Student: The target is a secreted protein from Neisseria, possibly a single domain of it.

Target sequence: MKKQLPILLLLAILPAAKAETHISYPREVAVFIEHAKDCAHFAGEFDPDLPQKEQRRIAAETQAACSTANKQYPKLIRTYRSNARISKVLRQYAHITDYY

Starting minibinder: MKEFVRKIFKEVKEDIEEAAKEFPGDEVWKELLEEVEKAESENPDNPERMIALLERIAEIARKERRENPGDSVDVAVILNMAPQYEKRIRARMQ

Backbone model:
């Protein structure tokens, strides 16, 4: 049950976090966020009723984005553990491992 | 509910059988087929059992990806398909 909810909540997270204040994130954090957003986007696009060719295309896109984000995540959490603002935004994506 | 779950099982079985034909002798597809066959013998119209199957095949797919990062895109399809079908079943249970 809990693993399905993070996917459904992604739309609510993105606009609020970015609209309130201008925050200049380190480049590596910004890159991670883009991959994590792509991961959630493609996972949400997947529909088993699509033709197999489209299922394969979307699954490949999900695999590429989610794998990249998952490789980056542990190092970023360690690197920014003492920065409350950056740690908070990183933890919003803690559930990306549920895809991979 | 029973027909809905049977239809999902049929789709999952067909997808795994098709991919297994493309990769004869591949241990991951042999393992996935075994799970589907086991579930089929247990009457696959029960929503809780179908969810359990979806979670087991997803776990097999995750393990394959961890151990063989250059695996087939069809393994990634299972990882995406399983949670989508689980969501459909759970929505109907409420």

Tutor: Every structure and every shift in binding here is a computed prediction, unconfirmed by experiment.

Student: What does p.Arg65Trp/p.Asn80Val do to the binder?

Tutor: It ranks worse than the start. On binder helix 3, Trp65 keeps arginine's contact with target Gln63 and adds a hydrogen bond to Ser67. On helix 4, Val80 still meets target Phe46, Ala59 and Thr62, but cannot make asparagine's hydrogen bond to Thr62. That loss may contribute.

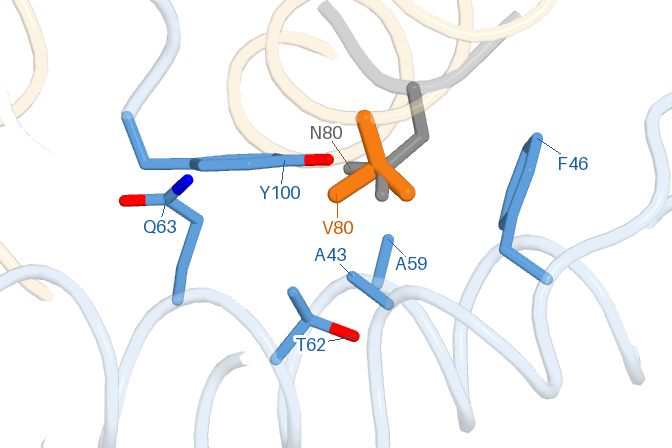
Binder p.Asn80Val near target Phe46, Ala59 and Thr62, with the old side chain gray, the new one orange and target residues blue. Here and below, any dashes link polar atoms that lie close in one sampled model; the description keeps to bonds found in a majority of the models.

Student: And p.Leu79Ala/p.Gln84Met, both on helix 4?

Tutor: That ranks far worse than the start, and no reliable complex is predicted. Binder Leu79 lay against target Tyr100, while Gln84 hydrogen-bonded to the backbone of target Ala43 and Phe46. Alanine has less reach and methionine lacks the amide, so either could matter.

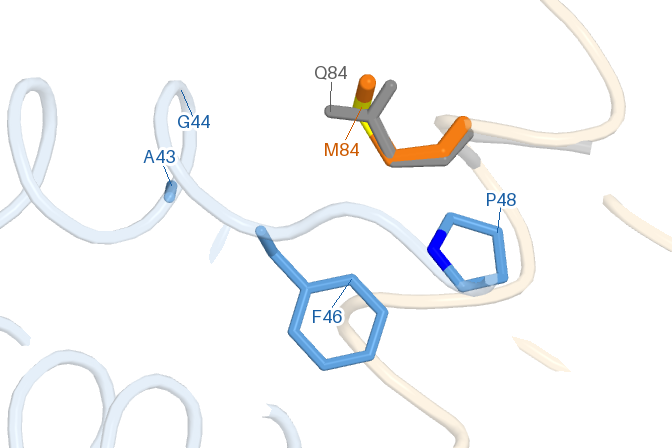
Binder p.Gln84Met beside target Ala43, Phe46 and Pro48.

Student: How does p.Arg65Tyr/p.Asn80Leu fare?

Tutor: It ranks better than the start and becomes the current lead. Binder Tyr65 touches target Tyr100 as well as Gln63. Leu80 gives up the hydrogen bond to target Thr62 but adds Ala43 and Tyr100 to its contacts with Phe46, Ala59 and Thr62. Binder Arg62 and Arg66 also gain hydrogen bonds to the backbone of the target's tail, Thr97 to Tyr99. Fuller coverage of a largely nonpolar patch probably helps, though neither substitution can take sole credit.

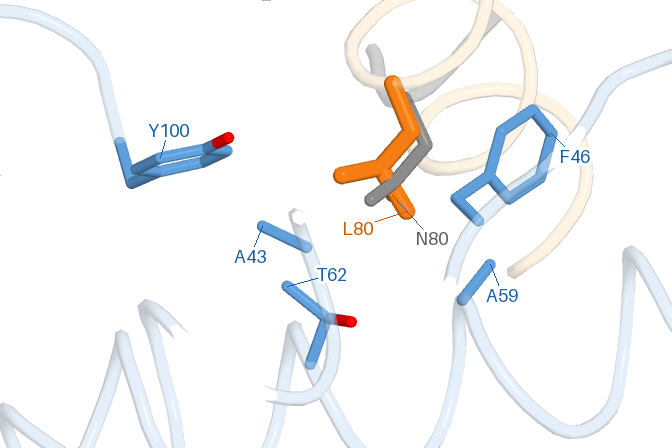
Binder p.Asn80Leu among target Ala43, Phe46, Ala59, Thr62 and Tyr100.

Student: What about p.Arg62Met/p.Tyr65Arg on that background?

Tutor: The design ranks worse than the current lead. Binder Met62 loses arginine's packing and backbone hydrogen bond with target Tyr99. Arg65 touches that tyrosine instead of target Gln63 and Tyr100, and binder Arg66 loses its bonds to the tail. The hold on the tail seems to suffer.

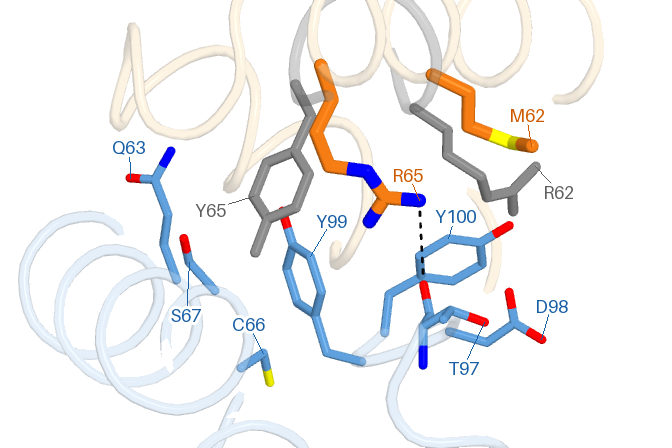
Binder p.Arg62Met/p.Tyr65Arg near target Gln63, Tyr99 and Tyr100.

Student: Suppose the current lead takes p.Asp74Tyr/p.Leu80Val?

Tutor: It ranks far worse, with no dependable binding position. Both sites are on helix 4. Tyrosine cannot replace binder Asp74's salt bridge to target Arg56, and valine is shorter than the leucine that spanned target Phe46 to Tyr100. Their effects cannot be separated here.

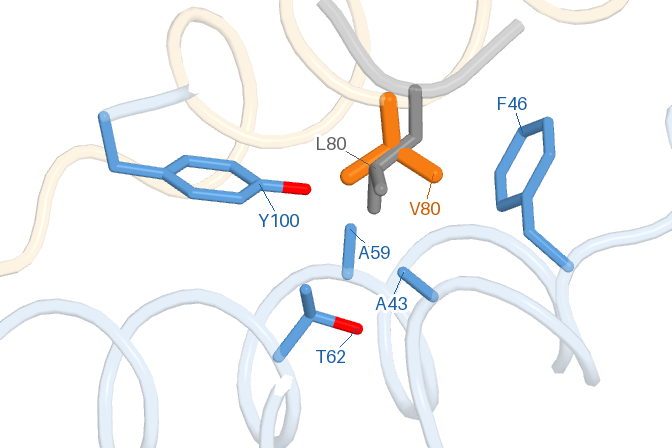
Binder p.Leu80Val with target Phe46, Thr62 and Tyr100.

Student: And p.Leu80Val/p.Tyr85Val?

Tutor: This also ranks far worse than the current lead, and the docking is again uncertain. Besides shortening binder Leu80, it removes the Tyr85 ring from target Pro48. Aromatic rings pack well against proline, and valine, branched next to the backbone, also suits a helix less than leucine does.

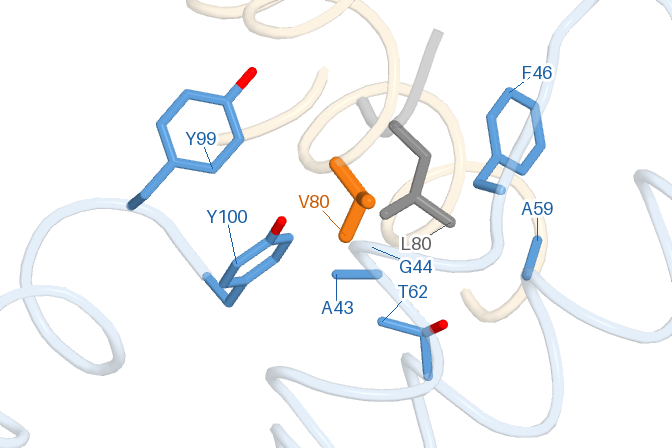
Binder p.Leu80Val, laid onto the earlier design's pose, near target Phe46, Ala59 and Tyr100.

Student: What happens with p.Gly70Leu/p.Leu80Val?

Tutor: It ranks far worse than the current lead. Binder Gly70, in a loop, only grazed target Gln63, and leucine finds no stable partner. Val80 keeps target Phe46, Ala59 and Thr62 but misses Ala43 and Tyr100. Every Val80 design so far has lost ground, suggesting insufficient reach, although each carried another substitution.

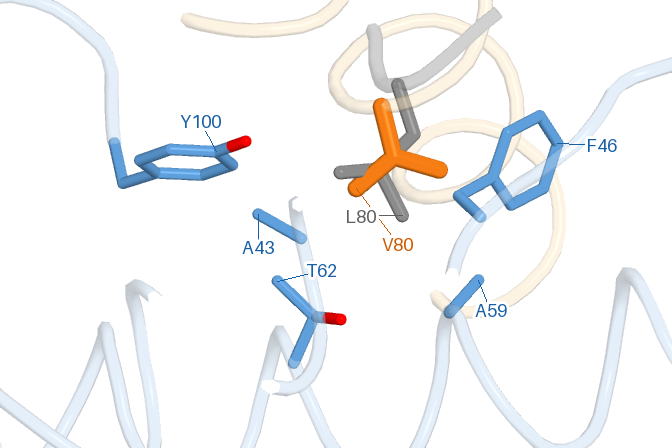
Binder p.Leu80Val facing target Ala43, Phe46, Ala59, Thr62 and Tyr100.

Student: How about p.Arg62Glu/p.Arg66Ala on helix 3?

Tutor: The pair ranks worse than the current lead. The binder's arginines hydrogen-bonded to the backbone of target Thr97, Asp98 and Tyr99, and neither replacement holds a contact. These side chains cannot donate to backbone carbonyls, and glutamate may be unwelcome near target Asp98.

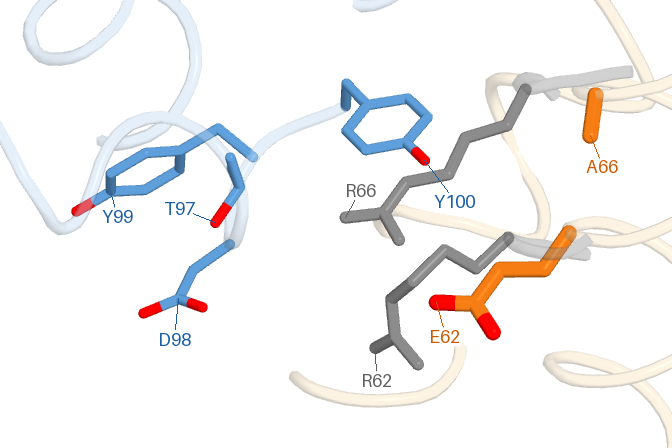
Binder p.Arg62Glu/p.Arg66Ala beside target Thr97, Asp98 and Tyr99.

Student: Where does p.Ala76Gly/p.Val77Ala land?

Tutor: It ranks worse than the current lead. Binder Ala76 only brushed target Ala59 and Gln63, and glycine just skims Tyr100. Ala77 retains target Phe46 but loses valine's contact with Arg56. Thinner packing is a plausible cause, and glycine may also loosen helix 4.

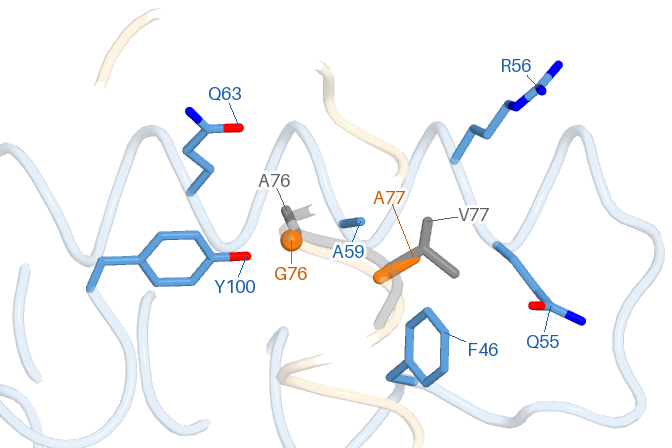
Binder p.Ala76Gly/p.Val77Ala opposite target Phe46, Arg56 and Ala59.

Student: And p.Ala58Ile/p.Val77Met?

Tutor: Compared with the current lead, it ranks far worse. On helix 3, binder Ile58 loses alanine's faint contact with target Tyr99. Met77 lies against target Gln55, Arg56 and Ala59 but leaves Phe46, while binder Arg62 lets go of target Tyr99. The extra bulk may shift the binder's seating.

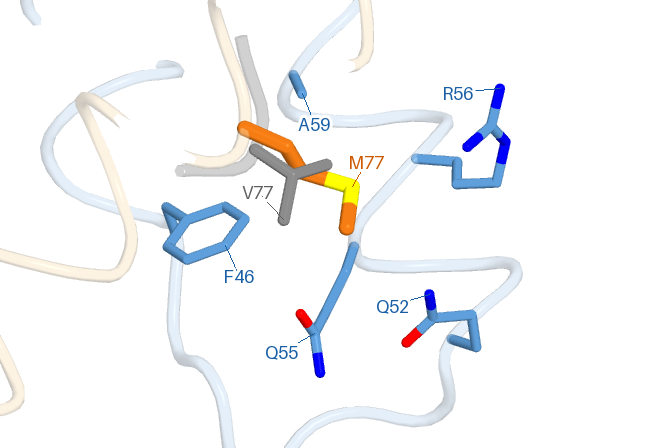
Binder p.Val77Met among target Phe46, Gln55, Arg56 and Ala59.

Student: What comes of p.Tyr65Gln/p.Arg88Tyr?

Tutor: It ranks far worse than the current lead, and the binder docks differently. Its Gln65 loses target Gln63 and Tyr100. On helix 4, Tyr88 still touches target Pro48 and hydrogen-bonds to the Phe46 backbone, but arginine's salt bridges to Asp47 and Asp49 vanish. That acidic loop probably prefers a positive partner.

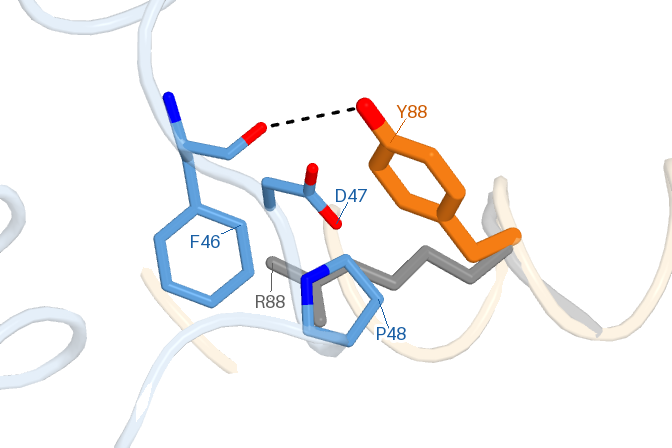
Binder p.Arg88Tyr near target Phe46, Asp47 and Pro48, with the old binder laid onto the new pose.

Student: How does p.Glu22Leu/p.Val77Phe compare with the current lead?

Tutor: It ranks far worse. On helix 1, binder Leu22 forfeits glutamate's salt bridge to target Arg56. Phe77 touches target Phe46, Gln55 and Ala59 but leaves Arg56 too, and binder Arg66 loses its bonds to the tail. Lost charge pairing and an oversized ring are both candidates.

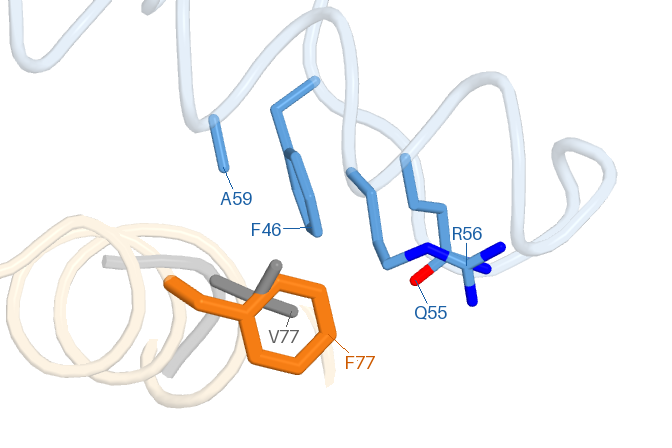
Binder p.Val77Phe beside target Phe46, Gln55, Arg56 and Ala59.

Student: What about p.Ala76Arg/p.Leu80Glu?

Tutor: That design ranks far worse than the current lead. Binder Arg76 makes fuller contact than alanine, with target Ala59, Gln63 and Tyr100. Glu80, however, keeps only target Ala43 and Phe46, losing Ala59, Thr62 and Tyr100. A charge in this nonpolar patch is likely costly, since it must shed water without a compensating partner.

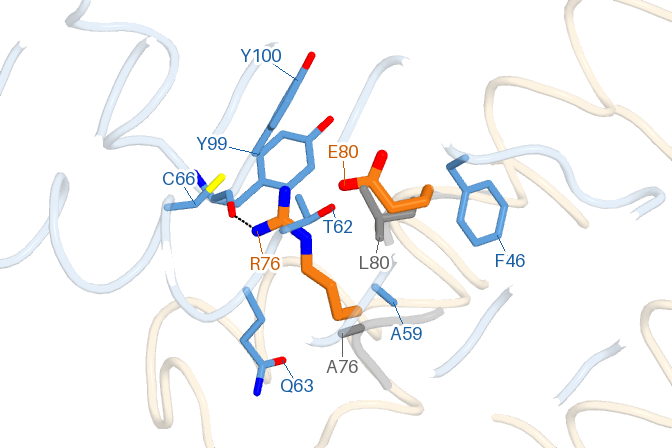
Binder p.Ala76Arg/p.Leu80Glu near target Phe46, Ala59, Gln63 and Tyr100.

Student: And p.Arg62Gln/p.Leu79Val?

Tutor: It ranks about level with the current lead, which stays. Binder Gln62 reproduces arginine's packing and backbone hydrogen bond with target Tyr99. Val79, like leucine, rests against that tyrosine and bonds to it through the binder's backbone. Position 62 may need a hydrogen-bond donor more than a charge.

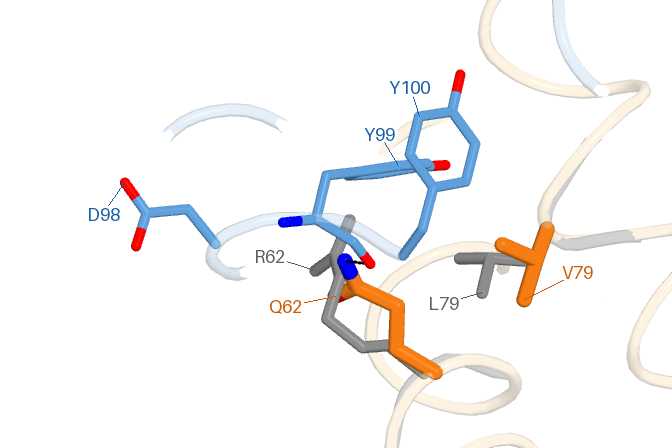
Binder p.Arg62Gln/p.Leu79Val beside target Asp98, Tyr99 and Tyr100.

Student: What does p.Glu11Arg/p.Pro83Lys do?

Tutor: It ranks better and takes over as the current lead. On helix 1, binder Glu11 had no lasting contact, whereas Arg11 hydrogen-bonds to the backbone of target Pro48. Lys83 keeps proline's contact with target Tyr99 and adds Asp98, while binder Arg62 and Arg66 rearrange along the tail. Added positive charge plausibly suits these acidic regions, and removing proline may steady helix 4, but the contributions are not separated.

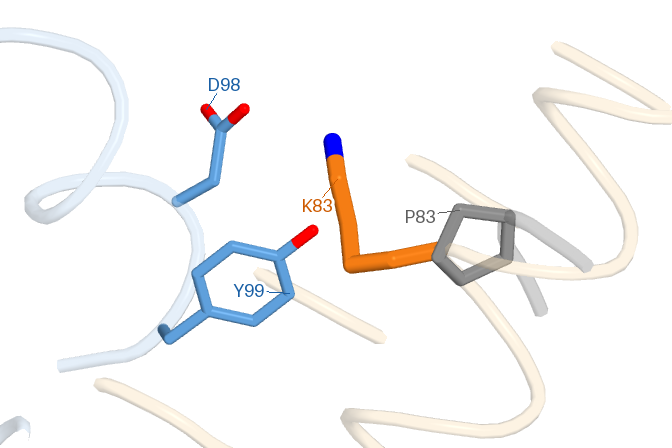
Binder p.Pro83Lys next to target Asp98 and Tyr99.

Student: From there, how does p.Tyr65Glu/p.Val77Ala fare?

Tutor: It ranks worse than the current lead. Binder Glu65 keeps target Gln63 and Tyr100, even adding a hydrogen bond to Gln63. Ala77 only grazes target Phe46 and Ala59, where valine sat against Phe46, Gln55 and Arg56. As with the earlier Ala77 design, underfilling this site may be responsible.

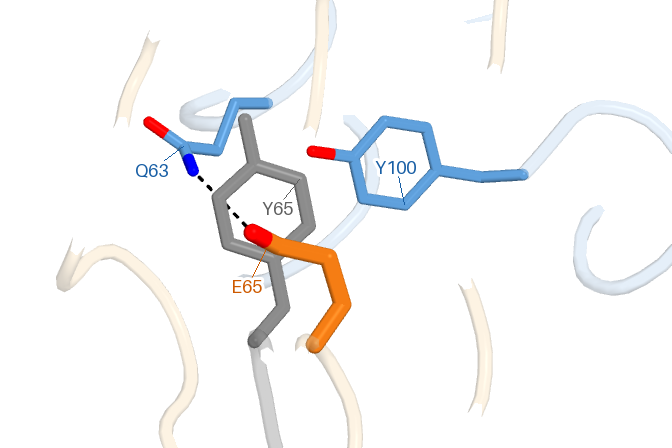
Binder p.Tyr65Glu with target Gln63 and Tyr100.

Student: And p.Tyr65Leu/p.Met81Gln?

Tutor: It ranks much the same as the current lead and is not carried forward. Binder Leu65 keeps target Gln63 but loses Tyr100. On helix 4, Gln81 preserves methionine's contact with target Phe46 and adds a hydrogen bond to Gln55. Gains and losses may cancel, or both positions may be tolerant.

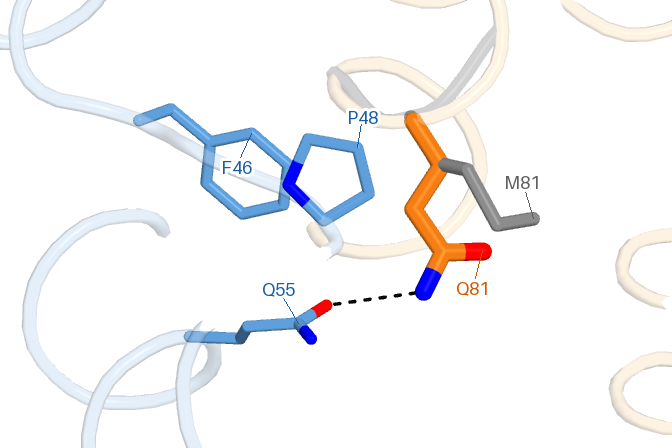
Binder p.Met81Gln near target Phe46, Pro48 and Gln55.

Student: Which design is best overall?

Tutor: The one carrying p.Glu11Arg/p.Arg65Tyr/p.Asn80Leu/p.Pro83Lys. It ranks far better than the start, and its interface is predicted with confidence.

Its sequence: MKEFVRKIFKRVKEDIEEAAKEFPGDEVWKELLEEVEKAESENPDNPERMIALLERIAEIARKEYRENPGDSVDVAVILLMAKQYEKRIRARMQ

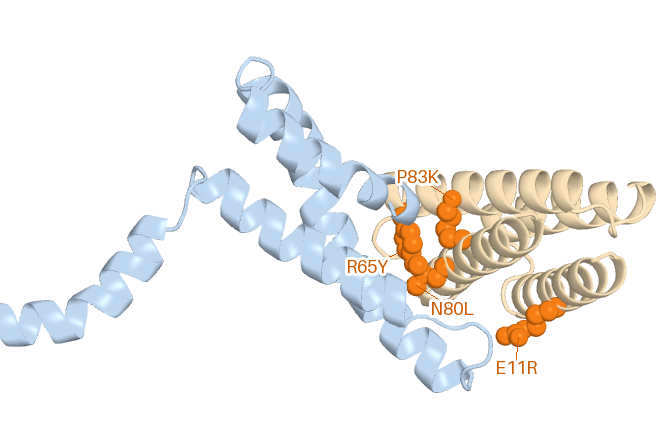
The whole final complex, with the target pale blue, the binder pale orange and side chains that differ from the start as orange spheres.

Student: So what does this target want from a binder?

Tutor: The predictions favor a nonpolar center on binder helix 4, with leucine at 80 over target Phe46, Ala59 and Thr62, and valine at 77 against Phe46 and Arg56. Around it they favor complementary charges: binder Asp74 facing target Arg56, and binder Arg88 facing Asp47 and Asp49. Target Pro48 takes binder Tyr85 and Gln84 against its ring and Arg11 at its backbone. The target's tail suits hydrogen-bond donors at binder 62 and 66, lysine at 83, and tyrosine at 65, though leucine appears tolerated there.

With the caution that all substitutions came in pairs, the predictions argue against valine or glutamate at binder 80, alanine or bulky side chains at 77, and removing the salt bridges or the hydrogen bonds to the target's tail.